The target is the flagellar biosynthesis protein FlgC from Thermodesulfobacteriota.

Target sequence: MIPAFNSALSGMQAFGTKIESNANNIANVSSEGFKKTRVTLSSQAPQGVKASVETVDKPGMIRLEETSEGTEAVELSNVDLAEELPESQLNVRFYQANMKTVEAADEMMESLLNIKG

Starting minibinder sequence: DKFRRIVRRFIRYLEEGGIIESIKNPKHRRAVERAVRMLRAWLAGKASASELRRMIRELERAEREAGKKDPETREYLELLRQLLGIALLQVQ

The two are predicted to dock like this:
Amino acid sequence: MIPAFNSALSGMQAFGTKIESNANNIANVSSEGFKKTRVTLSSQAPQGVKASVETVDKPGMIRLEETSEGTEAVELSNVDLAEELPESQLNVRFYQANMKTVEAADEMMESLLNIKG
Amino acid sequence: DKFRRIVRRFIRYLEEGGIIESIKNPKHRRAVERAVRMLRAWLAGKASASELRRMIRELERAEREAGKKDPETREYLELLRQLLGIALLQVQ
């Protein structure tokens, strides 16, 4: 019970972190010079997953924009919504799957507390 | 919210089951007690992100110290760290 509980909680935390990263990237898609974050998951002993967050330093595209004061160079963010939006939806589904496992373990714990209490 | 209910029930499980008292290492027992207080503060809306991060780091150290010598205590420390990690996501 406790190891399965820990494994599912680690999944919730990992995919929750990925959702936060996706949301931050999406919120900053139009922010000049913004560098997106990427979350990498790895296995952790004895069970579960660990999230590592990194800034992706790939340069955004440079766009020349005409203003009333002349031509200005603007570095766009390096965020790609065609990548971020589907990834965000997938991460939500994995988060929810892990939450259902946590709920099942919680129901078992409730039964144990009632018996022992 | 379902997650808050789960946190409340786990705290009760630790406190009512004699689990905290069974922890042999007093440093780890105190870490568990502090983590429970932090989760209660979070439930009351009184925990800052910096406080949650600091408690998480304390639990990570305690987990490494417990290691394979005291696997039962390590599992409780790990579970508390993960609950606090999810709590931190909801504060931000």

All structures described here are computed, so every effect on binding is a prediction rather than a measurement.

## Variant 1: p.Leu83Lys and p.Gln92Met

In the starting design, which is the first parent, binder Leu83 in helix 4 rests against target Leu9, while the loop residue Gln92 grazes target Glu20. With both mutated, the modelled interaction gets weaker, and the parent is kept. The variant cannot be placed reliably on the target. A charged lysine beside Leu9 is a plausible cause, although the two mutations are not tested separately.

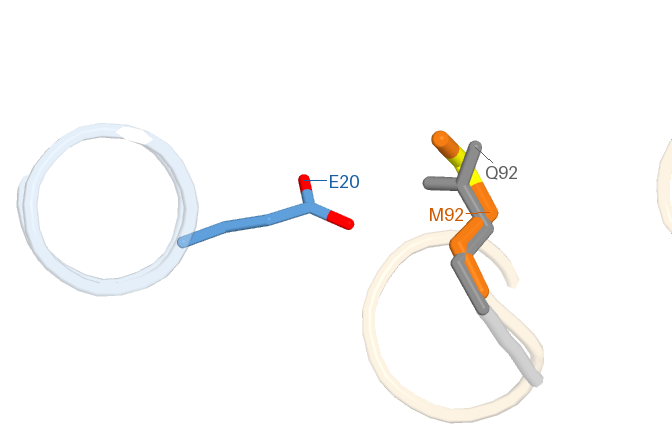
The p.Gln92Met mutation laid onto the parent's pose near target Glu20, with the old side chain gray, the new one orange and target residues blue. Only one of the repeated predictions is pictured each time, with dashes for its possible hydrogen bonds; a bond that most other predictions lack is treated as absent in the text.

## Variant 2: p.Tyr76Ile and p.Gln82Leu

Both positions lie in binder helix 4. Tyr76 contacts target Ile2, and Gln82 lies against target Leu9 and Ser10, hydrogen bonding to the latter's backbone. The pair strengthens the modelled interaction, and this variant becomes the parent. Ile76 only brushes Ile2, whereas Leu82 covers target Asn6, Leu9 and Ser10. Binder Leu79 meanwhile loses its close contacts with target Ile2 and Phe5 and its backbone hydrogen bond to Asn6. Nonpolar packing around Leu9 may outweigh these losses, but neither mutation can be credited alone.

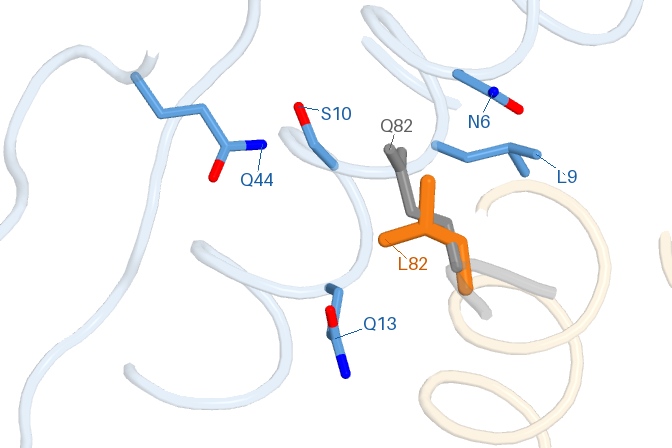
Binder p.Gln82Leu with target Asn6, Leu9, Ser10, Gln13 and Gln44.

## Variant 3: p.Leu79Ala

Leu79, in binder helix 4, now makes only glancing contact with target Ile2, Asn6 and Leu9. When it is cut back to alanine, the modelled interaction gets stronger, and the mutation is carried forward. Ala79 sits against target Phe5. Elsewhere, binder Ile6 gains contact with Phe5, and binder Tyr13 and Glu75 with Ile2, although binder Arg9 no longer leans on target Glu110. The smaller side chain probably lets the binder settle more closely around the start of the target chain.

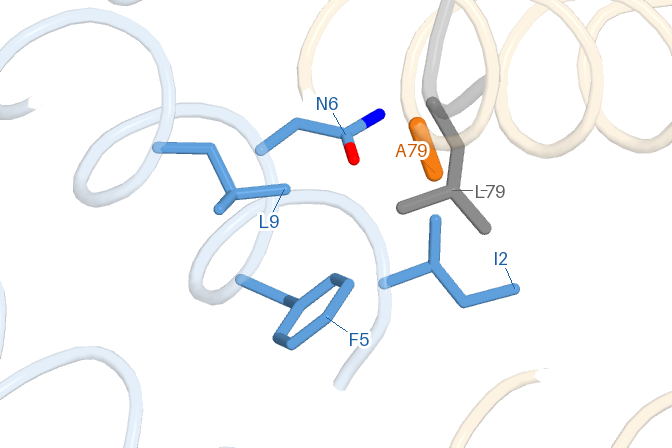
Binder p.Leu79Ala with target Ile2, Phe5, Asn6 and Leu9.

## Variant 4: p.Gln90Met

Gln90, late in binder helix 4, just reaches target Tyr95. Methionine leaves the modelled interaction essentially unchanged and is not retained. Its contact with Tyr95 is equally faint, suggesting that a more hydrophobic side chain finds little to bury here.

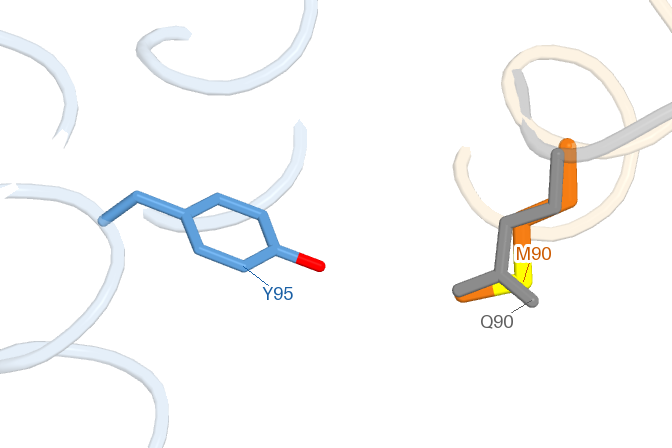
Binder p.Gln90Met beside target Tyr95.

## Variant 5: p.Leu89His

Binder Leu89, also in helix 4, lies over target Gly16. The modelled interaction is weaker with histidine, so leucine stays. His89 nevertheless contacts target Gly16, Thr17 and Glu20 and hydrogen bonds to the last two, while binder Arg12 gains a salt bridge with target Glu110. These additions do not explain the result. Possibly the flat surface left by a glycine suits a nonpolar cover better than a polar ring that must shed water.

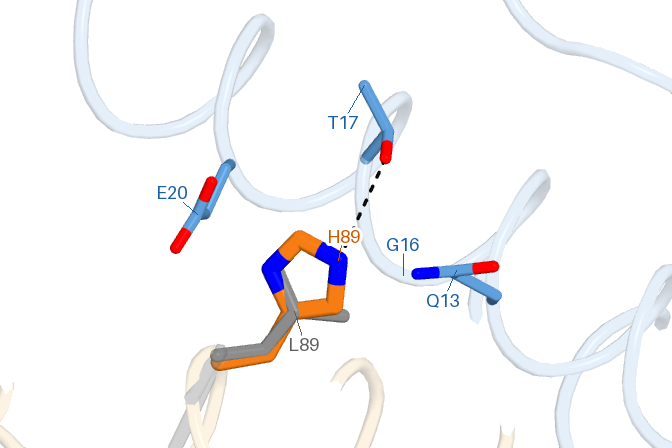
Binder p.Leu89His with target Gln13, Gly16, Thr17 and Glu20.

## Variant 6: p.Gly85Ala

Gly85 in binder helix 4 lightly touches target Gln13. On changing it to alanine, the modelled interaction holds steady, and the parent is kept. The added methyl group does meet Gln13, and alanine generally favors helices, but any benefit seems too small to show.

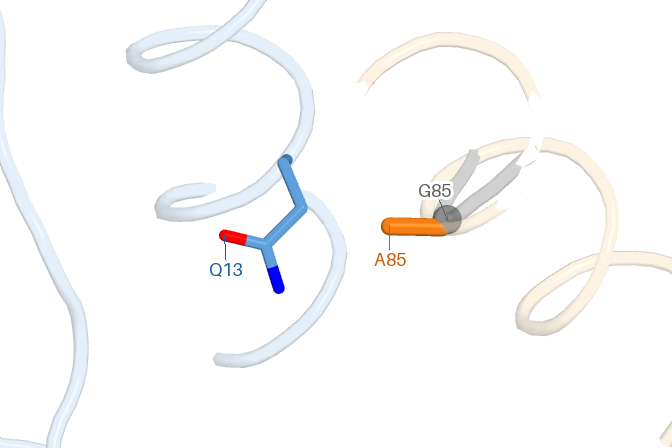
Binder p.Gly85Ala beside target Gln13.

## Variant 7: p.His28Tyr

His28 lies in binder helix 2 and has no consistent contact with the target. Tyrosine makes no appreciable difference to the modelled interaction and is not adopted. It too stays clear of the target, as expected for a position outside the interface. A salt bridge appears between binder Arg12 and target Glu110, without evident benefit.

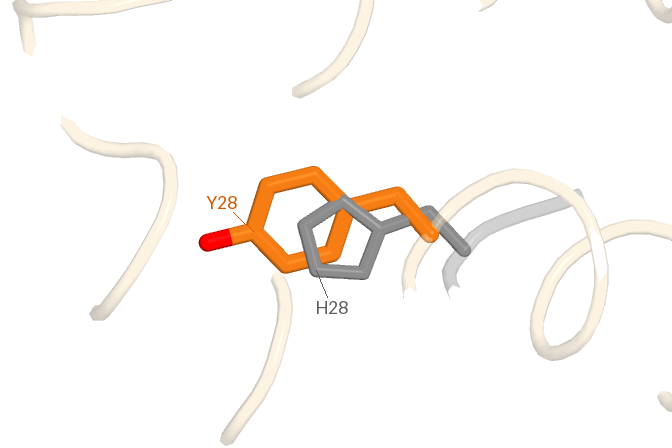
Binder p.His28Tyr, with no target residue near enough to be drawn.

## Variant 8: p.Ile6Arg and p.Gln90Ile

Ile6, in binder helix 1, nestles against target Phe5 and Val102, while binder Gln90 skims target Tyr95. The modelled interaction gets much weaker, and both mutations are discarded. No dependable binding arrangement emerges. Forcing a long, charged arginine into a hydrophobic site is the likelier cause, since position 90 is peripheral and tolerates methionine, but a contribution from Ile90 cannot be excluded.

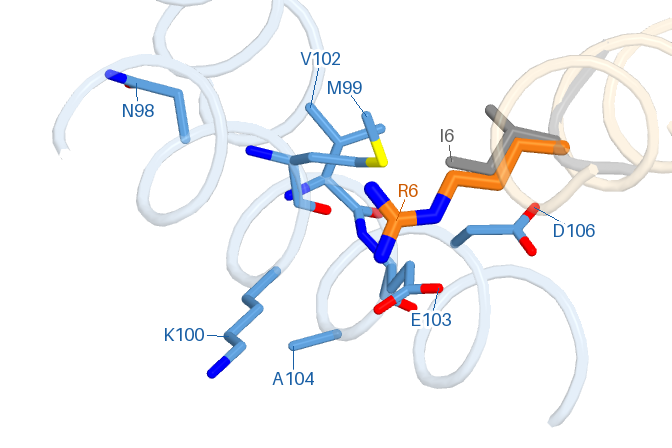
Binder p.Ile6Arg laid onto the parent's pose, with target residues including Met99, Val102, Glu103 and Asp106.

## Variant 9: p.Glu75Val and p.Leu82Tyr

In binder helix 4, Glu75 contacts target Ile2 and Pro3 and makes a backbone hydrogen bond to target Asn6. Binder Leu82 covers Asn6, Leu9 and Ser10. Mutating both greatly weakens the modelled interaction, so the parent stands. The variant's position on the target is uncertain. Tyrosine may be too bulky to lie against the target helix, and valine, a poorer helix former than glutamate, may disturb the contacts at position 75. Their effects cannot be separated.

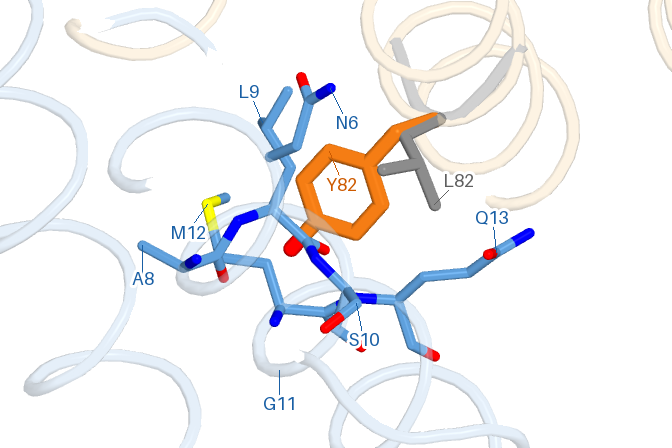
Binder p.Leu82Tyr laid onto the parent's pose, with target residues including Asn6, Leu9, Ser10 and Gln13.

## Variant 10: p.Ala79Ser

Binder Ala79 sits against target Phe5. With serine in its place, the modelled interaction is about as strong as before, and alanine is retained. Ser79 keeps the Phe5 contact and adds a hydrogen bond to target Asn6. Taken with the earlier replacement of leucine, this suggests that small size matters more here than polarity.

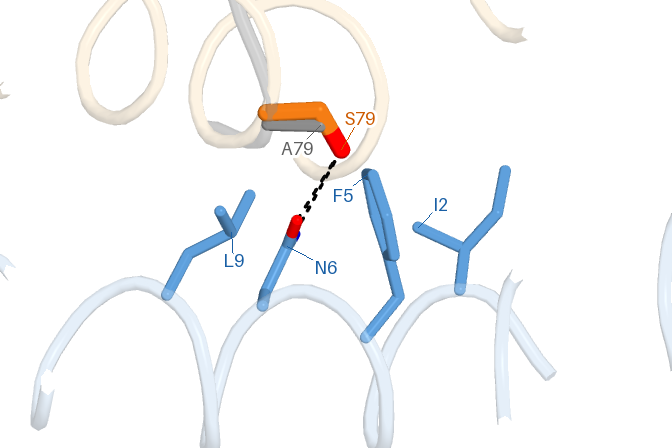
Binder p.Ala79Ser with target Ile2, Phe5, Asn6 and Leu9.

## Variant 11: p.Ile6Val

This mutation shortens binder Ile6, which contacts target Phe5 and Val102. The modelled interaction gets neither stronger nor weaker, and isoleucine stays. Val6 keeps both partners and also meets target Asp106, while binder Arg9 regains contact with target Glu110. Either branched hydrophobic residue appears to fill the site adequately.

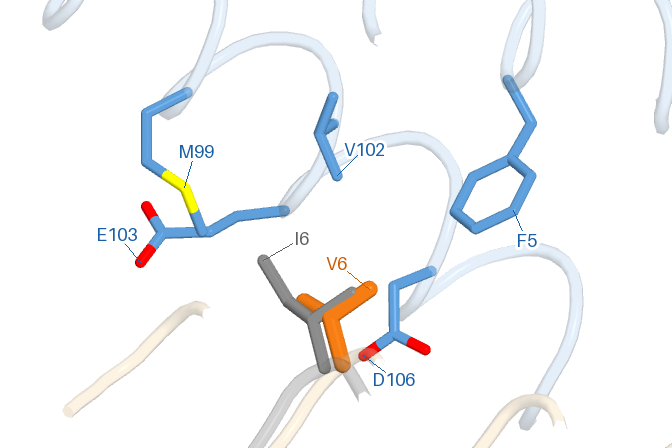
Binder p.Ile6Val with target Phe5, Met99, Val102, Glu103 and Asp106.

## Variant 12: p.Arg74Leu

Arg74, in binder helix 4, grazes Pro46 in a target loop. Substituting leucine leaves the modelled interaction much as it was, and the parent is kept. Leu74 makes no lasting contact with the target, so the arginine's light touch probably contributes little.

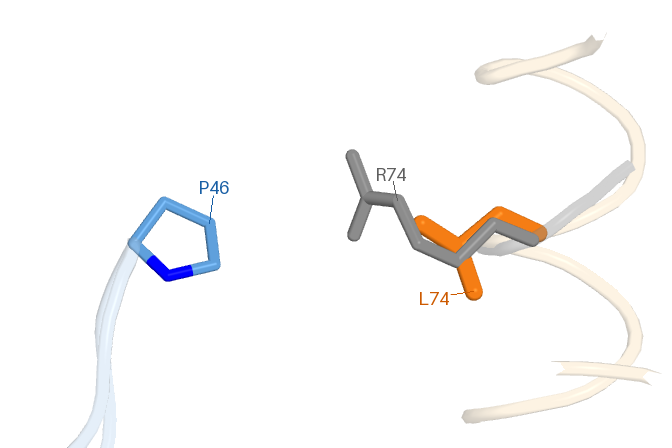
Binder p.Arg74Leu near target Pro46.

## Variant 13: p.Arg74Tyr

The same binder arginine, at the edge of target Pro46, is now exchanged for tyrosine. The strength of the modelled interaction stays level, and the mutation is set aside. Although aromatic rings often stack against proline, Tyr74 does not settle on the target. The position seems largely indifferent to the side chains tried.

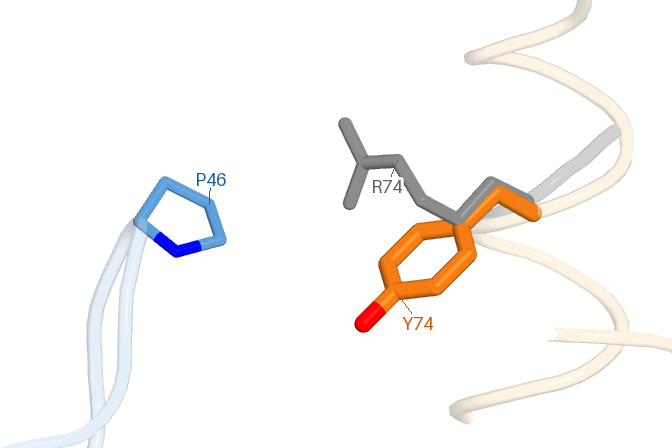
Binder p.Arg74Tyr near target Pro46.

## Variant 14: p.Tyr13Arg

Tyr13, in binder helix 1, lies against target Ile2, Met109 and Leu113. Arginine makes the modelled interaction stronger, and this variant becomes the parent. Arg13 gives up Ile2 but forms salt bridges with target Asp106 and Glu110, hydrogen bonds to the Asp106 backbone, and rests along Met109, Glu110 and Leu113. Binder Arg9 shifts its packing from Asp106 to Glu110. Arginine probably suits this mixed surface because its aliphatic stem preserves hydrophobic contact while its charged tip pairs with the acidic residues.

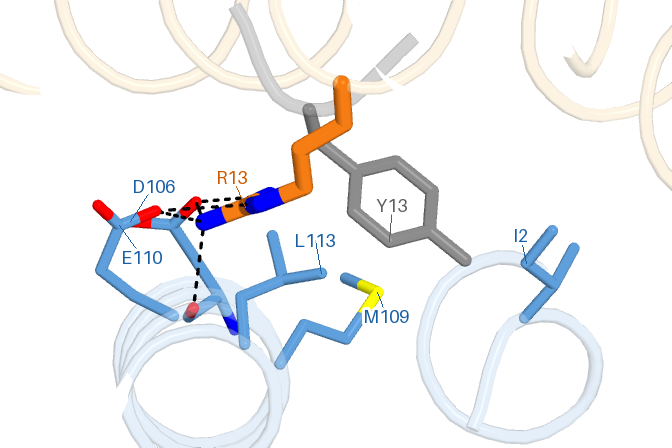
Binder p.Tyr13Arg with target Ile2, Asp106, Met109, Glu110 and Leu113.

## Variant 15: p.Gly85Glu

Binder Gly85 has only slight contact with target Gln13. The modelled interaction shows no real change with glutamate, so glycine remains. Glu85 lies against Gln13 and hydrogen bonds to it, but such a bond may merely replace those both residues would make with water. As with alanine, more contact here brings no predicted gain.

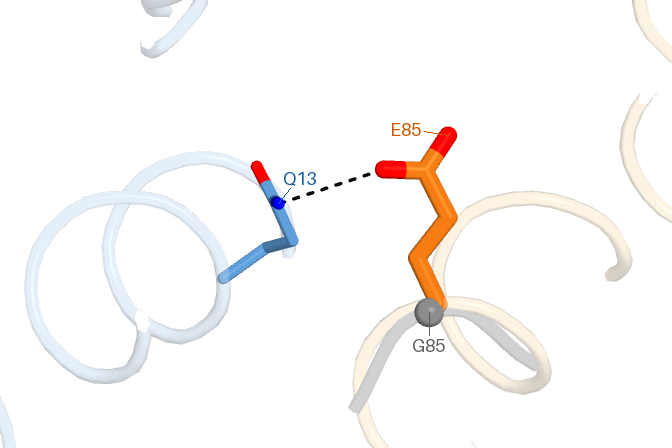
Binder p.Gly85Glu beside target Gln13.

## Variant 16: p.Phe10Met and p.Ile86Phe

Phe10 in binder helix 1 contacts target Phe5, and Ile86 in helix 4 contacts target Leu9, Met12 and Gln13. Together the mutations weaken the modelled interaction, and neither is kept. Met10 reaches Phe5 and target Met109, Phe86 keeps the isoleucine's partners, and binder Leu83 gains contact with Phe5. However, packing is lost between binder Ile6 and target Glu103, binder Arg13 and target Glu110, and binder Leu89 and target Gly16. Reshaping the center may loosen the edges of the interface, though either mutation could be responsible.

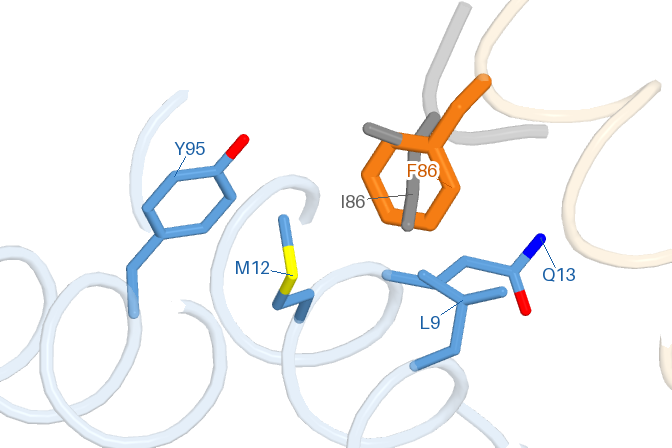
Binder p.Ile86Phe with target Leu9, Met12, Gln13 and Tyr95.

## Variant 17: p.Leu82Asp

Binder Leu82 spans target Asn6, Leu9 and Ser10. With aspartate, the modelled interaction gets weaker, and leucine is retained. Asp82 still meets Leu9 and Ser10 but not Asn6. Binder Glu75 and Glu78 lose their hydrogen bonds to Asn6, and Glu75 leaves target Pro3. A new hydrogen bond from binder Arg74 to the backbone of target Ala45 does not compensate. A short, charged side chain is probably costly to bury beside Leu9 and may unsettle the neighboring contacts.

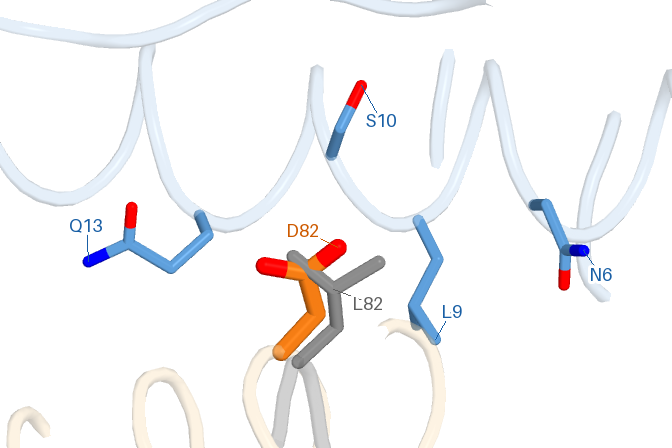
Binder p.Leu82Asp with target Asn6, Leu9, Ser10 and Gln13.

## The resulting design and the target's preferences

The best design overall is variant 14, which carries p.Tyr13Arg, p.Tyr76Ile, p.Leu79Ala and p.Gln82Leu. Its modelled interaction is much stronger than that of the starting design, and its interface is predicted with confidence.

Final minibinder sequence: DKFRRIVRRFIRRLEEGGIIESIKNPKHRRAVERAVRMLRAWLAGKASASELRRMIRELERAEREAGKKDPETREILEALRLLLGIALLQVQ

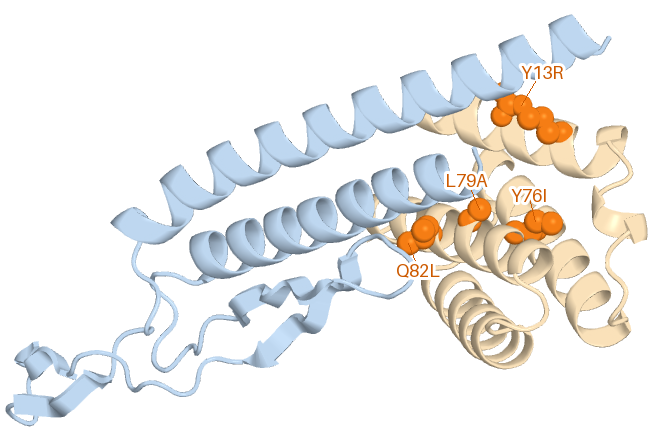
The whole final complex, with the target pale blue, the binder pale orange and side chains that differ from the start shown as orange spheres.

The predictions favor a nonpolar center shared between binder helices 1 and 4. In helix 1, isoleucine or valine at position 6 covers target Phe5 and Val102, with Phe10 alongside. In helix 4, position 79 does best with a small residue, alanine or serine, against Phe5. Binder Leu82, Leu83 and Ile86 surround target Leu9, and Leu89 covers target Gly16.

Around this center, the favored design offers positive charge to the target's acidic residues. Binder Lys2 pairs with target Glu103, binder Arg5 and Arg9 with Asp106, and binder Arg13 with Asp106 and Glu110, although only Arg13 is tested directly. Binder Glu75 and Glu78 hydrogen bond to target Asn6.

The predictions argue against aspartate at binder position 82 and histidine at 89. Less certainly, because the evidence comes from paired mutations, they disfavor charge at 6 or 83, aromatic bulk at 82 or 86, methionine at 10 and valine at 75. The single substitutions tried at 28, 74, 85 and 90 make little difference, and an added hydrogen bond does not by itself make the modelled interaction stronger.